Scientist: What surface does this nanobody cover on its target, the ribonuclease P protein component from Mycoplasmopsis pulmonis?

The target sequence is MKKIYHIRKNWEFQAIINSKRQVISKNLIFYYQRNNTFKIGVSIPKKFAGAVKRNFYKRQIMAILRDIQDLTNLEYKIVMIVRKNFMALDFLEKKKEIQKMLERFKNEKRK

The starting nanobody is EVQLVESGGGVVQPGGSLRLSCVASRILDDGDALAWYRQTPGNQRDWLATILDDEPDNYADSVKGRFTVSRDNAKNTVYLQMNSLRPEDTALYYCRDQVEGYWGQGTLVTVSS

Predicted structure:
């Protein structure tokens, strides 16, 4: 996924979280705001893993997101926060859950 | 699927306090997320707060500092503690399962002199 789609600045993460617009599953929380260009950031709470593991899991998630067709057509900024149950998933399970959550998000926003 | 039953509504004076309960029909786990909403006649249901086991609770600005959510896992119950109540807090209060989208029936809160 190209770097132009990444949310990197802490203030931008916090602004999106503080919008309080959320979609919640067993495994993931999406905070979001409308935006003319797509952006996404991934947060893995420090209470779930040390820095090395968090970086590894972020890389896994970014690889999954890279393969999702038309993801960058969404006109939203999204902060994805992983939940405790996500940490126990294997790679294929993580991929399925991320895909399901994105489809749910798209369906809810079409209203 | 889960059934949610709210209770604890009633009539209270401005500045008063009230505690609402929401009892779930099954054991809740750390993958669940419950929320409180309220609705006045002719309006949409307004989100108030979300309760998560694995993240900090989150509140709408209109109730932050006055309302507190809590959870008693042994009783499969979540609570909404409402303090410093105002006439504009008069509404039907709903519990919702944010993961599956199920609603309770609501409990009425009236704040009146």
């Amino acid at each position: 996924m190209k770097k132009i789609y990444h949310i990197r600045k802490n203030w931008e993460f916090q602004a999106i979280i503080n919008s309080k617009r959320q979609v919640i599953s067993k495994n993931l929380i999406f905070y979001y705001q409308r935006n003319n260009t797509f952006k996404i950031g991934v947060s893995i709470p420090k209470k779930f893993a040390g820095a090395v593991k968090r970086n590894f899991y972020k890389r896994q998630i970014m690889a999954i997101l890279r393969d999702i067709q038309d993801l960058t057509n969404l006109e939203y900024k999204i902060v994805m926060i992983v939940r405790k149950n996500f940490m126990a998933l294997d790679f294929l399970e993580k991929k399925k859950e991320i895909q399901k959550m994105l489809e749910r998000f798209k369906n809810e926003k079409r209203k | 699927e889960v059934q949610l039953v709210e209770s604890g509504g009633g009539v209270v004076q401005p500045g008063g306090s009230l505690r609402l309960s929401c009892v779930a029909s099954r054991i809740l786990d750390d993958g669940d997320a419950l929320a409180w909403y309220r609705q006045t006649p002719g309006n949409q249901r307004d989100w108030l707060a979300t309760i998560l086991d694995d993240e900090p609770d989150n509140y709408a600005d209109s109730v932050k500092g006055r309302f507190t959510v809590s959870r008693d896992n042994a009783k499969n119950t979540v609570y909404l503690q409402m303090n410093s109540l105002r006439p504009e807090d008069t509404a039907l209060y709903y519990c919702r399962d944010q993961v599956e989208g199920y609603w309770g029936q609501g409990t009425l809160v009236t704040v009146s002199s």

Colleague: It covers a stretch of strand, with I24 and Q22, flanked by the target's basic K20, R83, K84 and R104. Numbering is sequential along each chain, not an antibody scheme. All structures and binding outcomes here are computed, not measured.

Scientist: What do E55I in CDR2 and Q98M in CDR3 do?

Colleague: Predicted affinity increases, making this the working design. Binder E55 only grazes the target, whereas I55 rests against target I29 and F48. Binder M98 keeps glutamine's contact with target I24 and backbone hydrogen bond to R104, and also reaches Q22. Added nonpolar contact probably helps, though neither edit is tested alone.

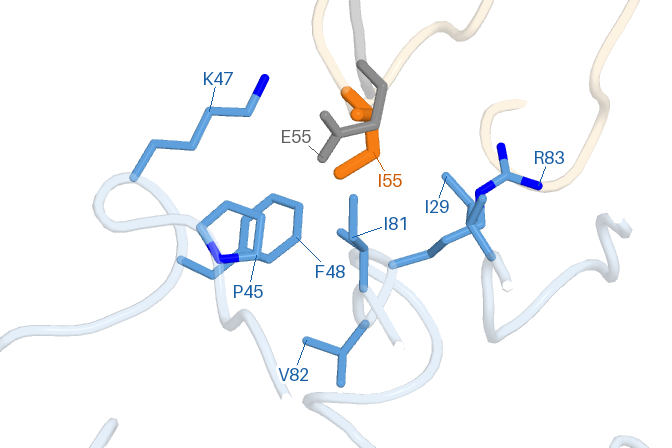
E55I near target I29, K47 and F48, with the old side chain gray, the new one orange and target residues blue. In every panel, a dashed line is a polar contact in that particular model; a bond that most other predictions lack is treated as absent in the text.

Scientist: And D32S in CDR1?

Colleague: The variant is predicted to bind more tightly and becomes the working design. Serine keeps the backbone hydrogen bond to target R83 but loses the salt bridge with K26. Binder V99 gains a backbone hydrogen bond to target R104, yet the contacts don't clearly explain the improvement.

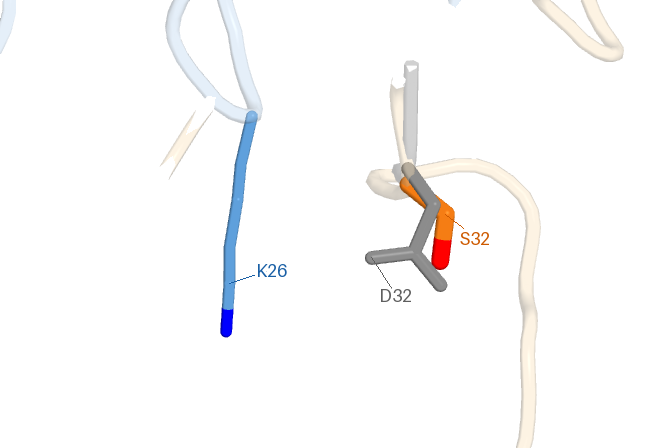
D32S beside target K26.

Scientist: What about G31S, next door?

Colleague: Predicted affinity holds steady, so the edit is set aside. Serine adds contact with target K26 and, like glycine, hydrogen-bonds to R83 through the backbone, which needs no particular side chain.

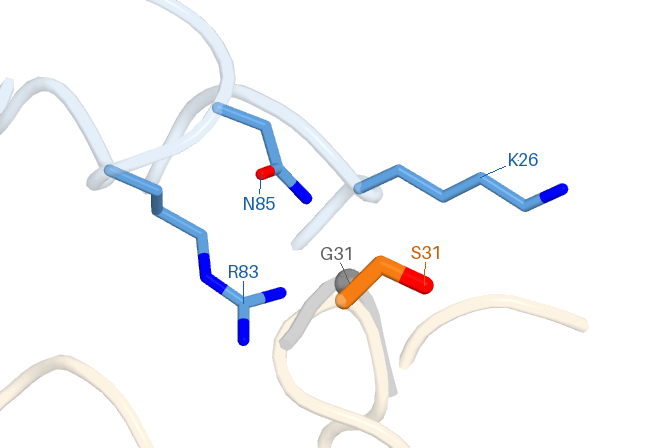
G31S with target K26, R83 and N85.

Scientist: And L28F, also in CDR1?

Colleague: Predicted binding is about the same, and leucine stays. Neither side chain consistently reaches the target, and contacts elsewhere are both gained and lost.

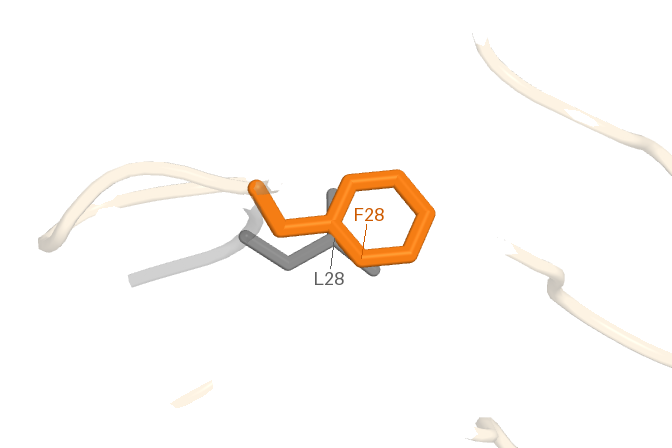
L28F, with no target residue close enough to draw.

Scientist: What happens with G31S and M98Q together?

Colleague: Predicted affinity decreases, and the working design stands. Binder S31 retains the bond to target R83, but Q98 loses target Q22, and binder I55 loses target I29. Since G31S alone is neutral, the likely cause is giving up methionine's flexible, nonpolar side chain.

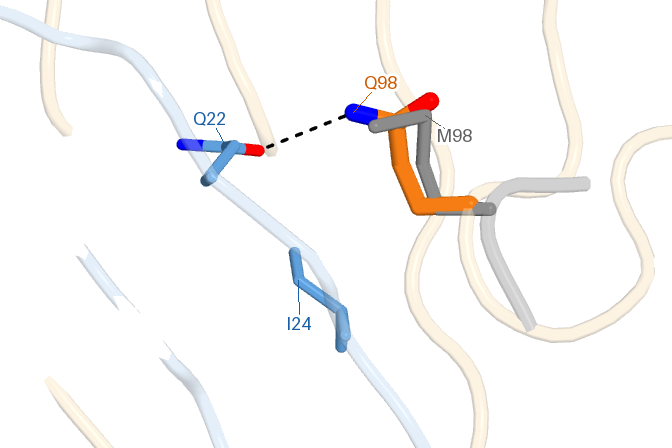
M98Q beside target Q22 and I24.

Scientist: How about E100D in CDR3?

Colleague: There is no real change in predicted affinity, so glutamate remains. Neither acid makes lasting contact with the target.

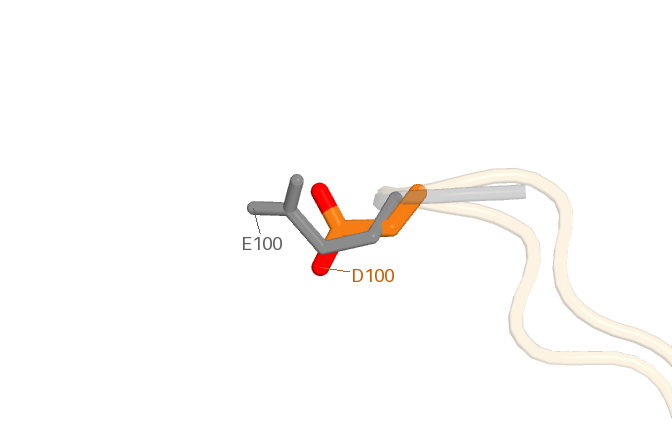
E100D, with no target residue within drawing range.

Scientist: And D54Y in CDR2 with V99A in CDR3?

Colleague: The variant is predicted to bind far more weakly and is dropped. Binder D54 normally forms a salt bridge with target R83 and hydrogen-bonds to K47 and K84, while V99 touches target S25. Tyrosine removes the charge and alanine trims nonpolar surface, but the variant cannot be placed reliably, so its contacts are unknown and either edit could be responsible.

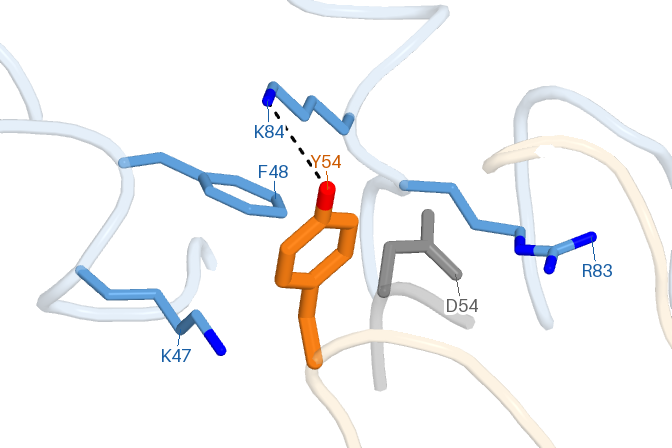
D54Y among target K47, F48, R83 and K84.

Scientist: What about G31S with L52A, D57I and Y59F in CDR2?

Colleague: Predicted affinity increases, and all four enter the working design. Binder S31 keeps its bond to target R83, A52 only brushes that arginine, and I57, like the aspartate, has no regular partner. Binder F59 makes a backbone hydrogen bond to target K20, which tyrosine only skims in the preceding design. Binder I55 now reaches target I24, and N58 meets K20. Shrinking binder L52 may let CDR2 settle closer, but no single edit can take the credit.

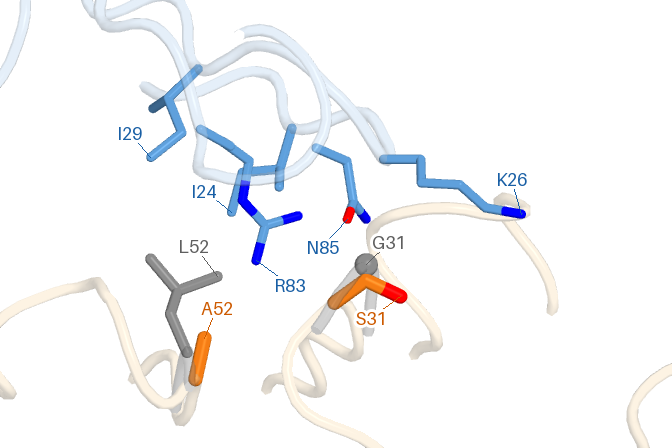
G31S and L52A near target I24, K26, I29 and R83.

Scientist: And I55V, N58T, F59Y and M98Q?

Colleague: Predicted affinity decreases sharply, so none is kept. Binder V55 and Q98 both lose target I24, and T58 leaves target K20, although Y59 preserves the backbone bond there. Poorer coverage of the hydrophobic I24 is a plausible cause.

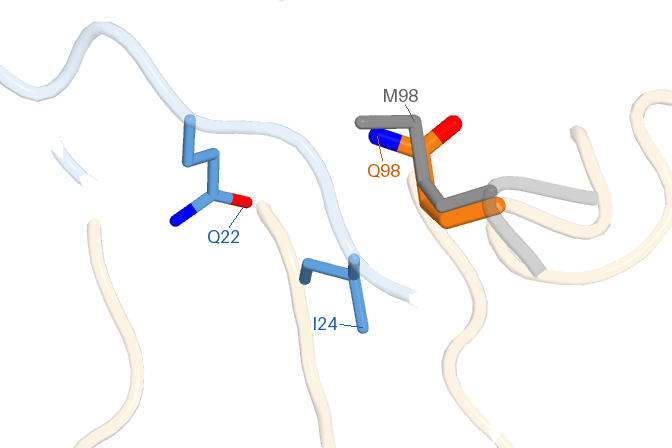
M98Q with target Q22 and I24.

Scientist: What does N58S do alone?

Colleague: It leaves predicted affinity essentially unchanged and isn't adopted. The shorter serine only grazes target K20, suggesting that asparagine's contact there is dispensable.

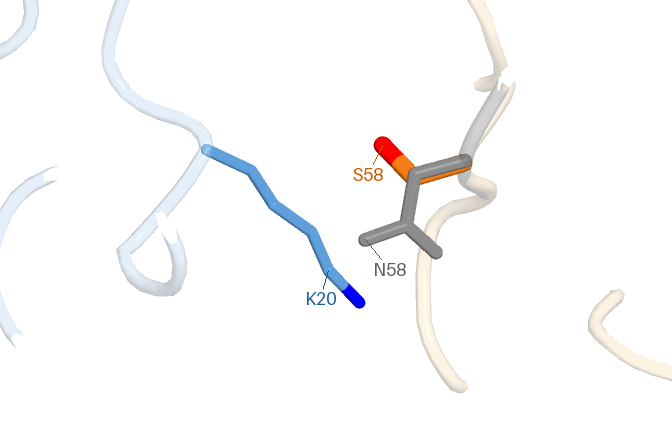
N58S beside target K20.

Scientist: And D53S, I57P, N58T and F59Y, all in CDR2?

Colleague: This variant is predicted to bind more weakly and is set aside. Binder positions 53 and 57 make no persistent contact before or after. Binder T58 loses target K20, Y59 keeps its backbone bond, and I55 slips off target I24. Proline might reshape the loop, but the edits can't be separated.

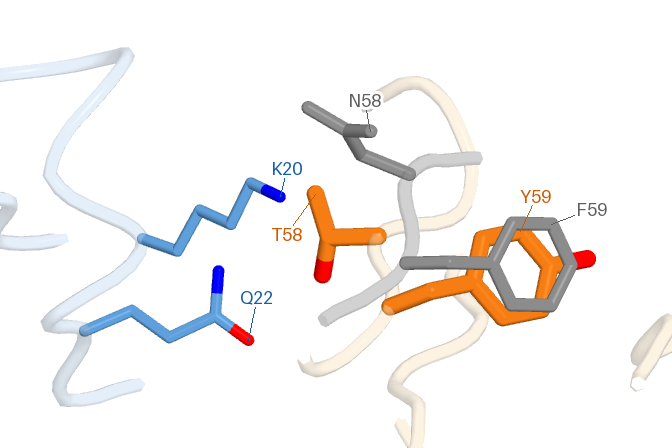
F59Y and N58T near target K20 and Q22.

Scientist: How about N58Y with F59M?

Colleague: A large decrease in predicted affinity leaves the working design in place. Binder Y58 lies against target I17 and Y31 instead of K20, M59 loses the backbone bond to K20, and binder I55 loses target I24. The new contacts may come at the price of displacing CDR2.

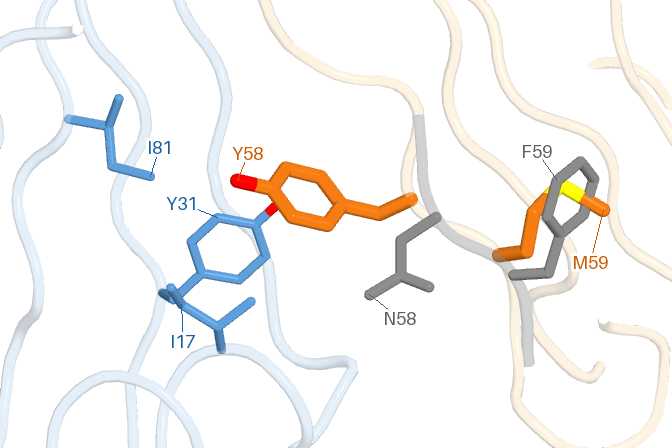
N58Y and F59M near target I17, Y31 and I81, with the old binder laid onto the new pose.

Scientist: And S31N, A52V, I55V and V99A?

Colleague: Predicted binding is much weaker, and these are discarded. No dependable arrangement emerges to explain it. In the working design, binder S31 and A52 sit by target R83, I55 covers target I24 and I29, and V99 meets target S25 and K26. Shortening those last two side chains may matter.

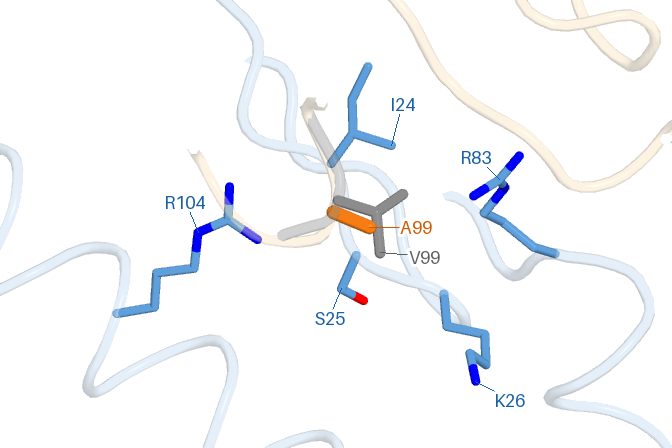
V99A near target I24, S25, K26 and R104, with the variant laid onto the earlier design's pose.

Scientist: What about N58Y with M98S?

Colleague: Predicted affinity decreases steeply, so neither is retained. Binder Y58 touches target I17 and K20. Binder S98 keeps the backbone bond to target R104 but loses I24, presumably being too short. The tyrosine may share the blame.

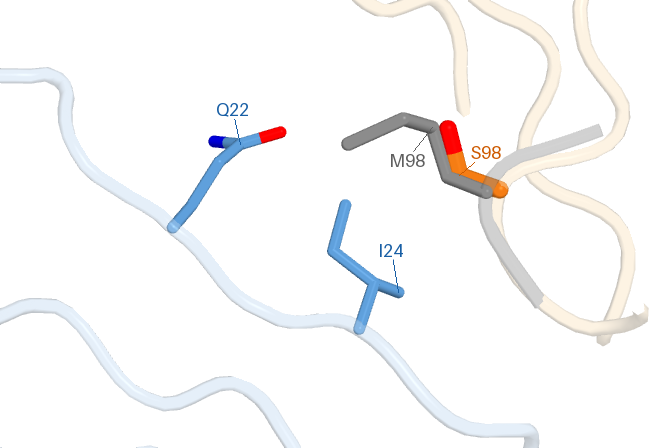
M98S beside target Q22 and I24.

Scientist: And D30E, S31K and S32R in CDR1, with A52D?

Colleague: The variant is predicted to bind far more weakly and isn't kept. Binder E30 switches the salt bridge from target K84 to K26, and D52 forms one with R83. Binder K31 loses the backbone bond to target R83, and R32 finds no partner. Positive charges facing this basic surface may outweigh the new pairings.

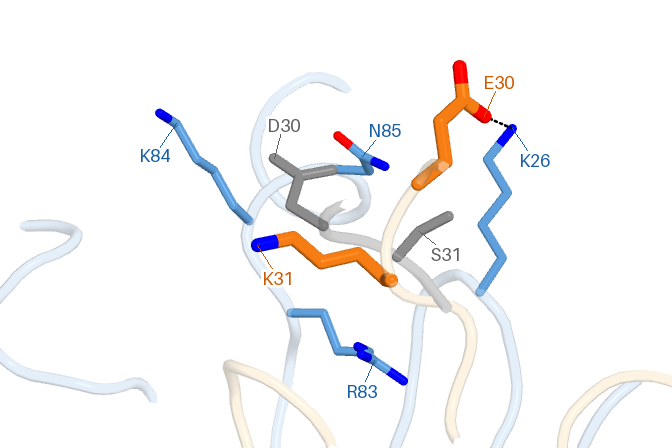
S31K and D30E near target K26, R83 and K84.

Scientist: What does I55V do by itself?

Colleague: Predicted affinity decreases greatly, so isoleucine stays. Valine, one carbon shorter, still touches target I29 but loses I24. Spanning both seems important, and this edit may account for much of the loss in the earlier variants containing it.

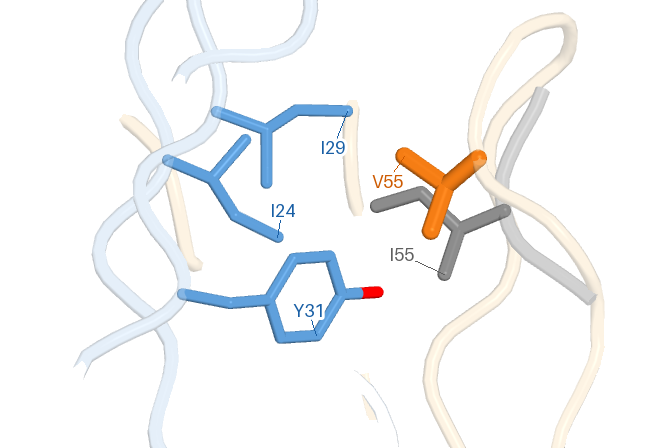
I55V with target I24, I29 and Y31.

Scientist: And N58L?

Colleague: Predicted affinity stays about level, and asparagine remains. Leucine keeps contact with target K20 and adds I17, to no evident benefit.

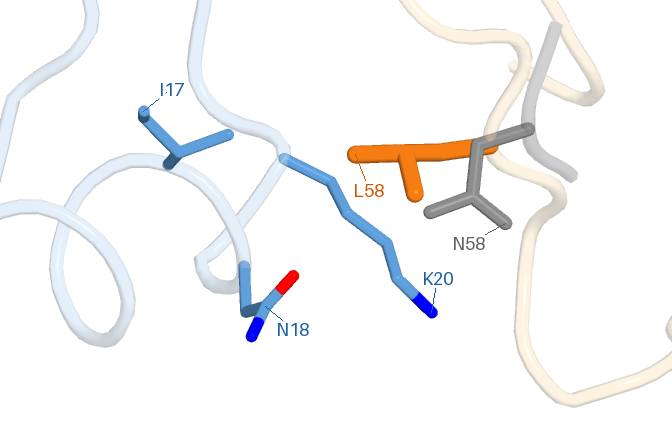
N58L near target I17, N18 and K20.

Scientist: Which design is best overall?

Colleague: The one carrying G31S, D32S, L52A, E55I, D57I, Y59F and Q98M. It has a confidently modelled interface and is predicted to bind far more tightly than the start.

Its sequence is EVQLVESGGGVVQPGGSLRLSCVASRILDDSSALAWYRQTPGNQRDWLATIADDIPINFADSVKGRFTVSRDNAKNTVYLQMNSLRPEDTALYYCRDMVEGYWGQGTLVTVSS

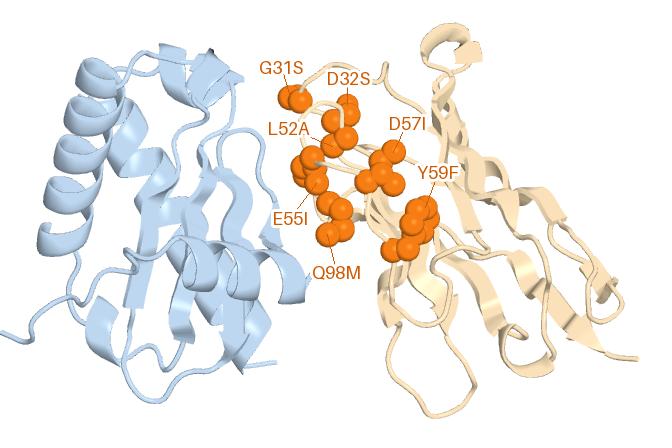
The final complex, with the target pale blue, the binder pale orange and side chains that differ from the start as orange spheres.

Scientist: So what does this target want from a binder?

Colleague: The predictions favor nonpolar coverage of target I24, with isoleucine at binder 55 bridging to target I29 and methionine at binder 98. Around that center, binder D30, D54 and D61 pair with target K84, R83 and K20, and binder V99 meets target S25 and K26, though none of these is tested alone. Binder S31 and F59 supply backbone bonds, and serine is favored over aspartate at binder 32. Binder 58 accepts asparagine, serine or leucine, while the edits tried at 28 and 100 make little difference.

The predictions argue against shortening binder I55 or making M98 polar. With less certainty, because the edits come in groups, they also disfavor losing binder D54 or V99, putting tyrosine or threonine at 58, and adding positive charges to CDR1.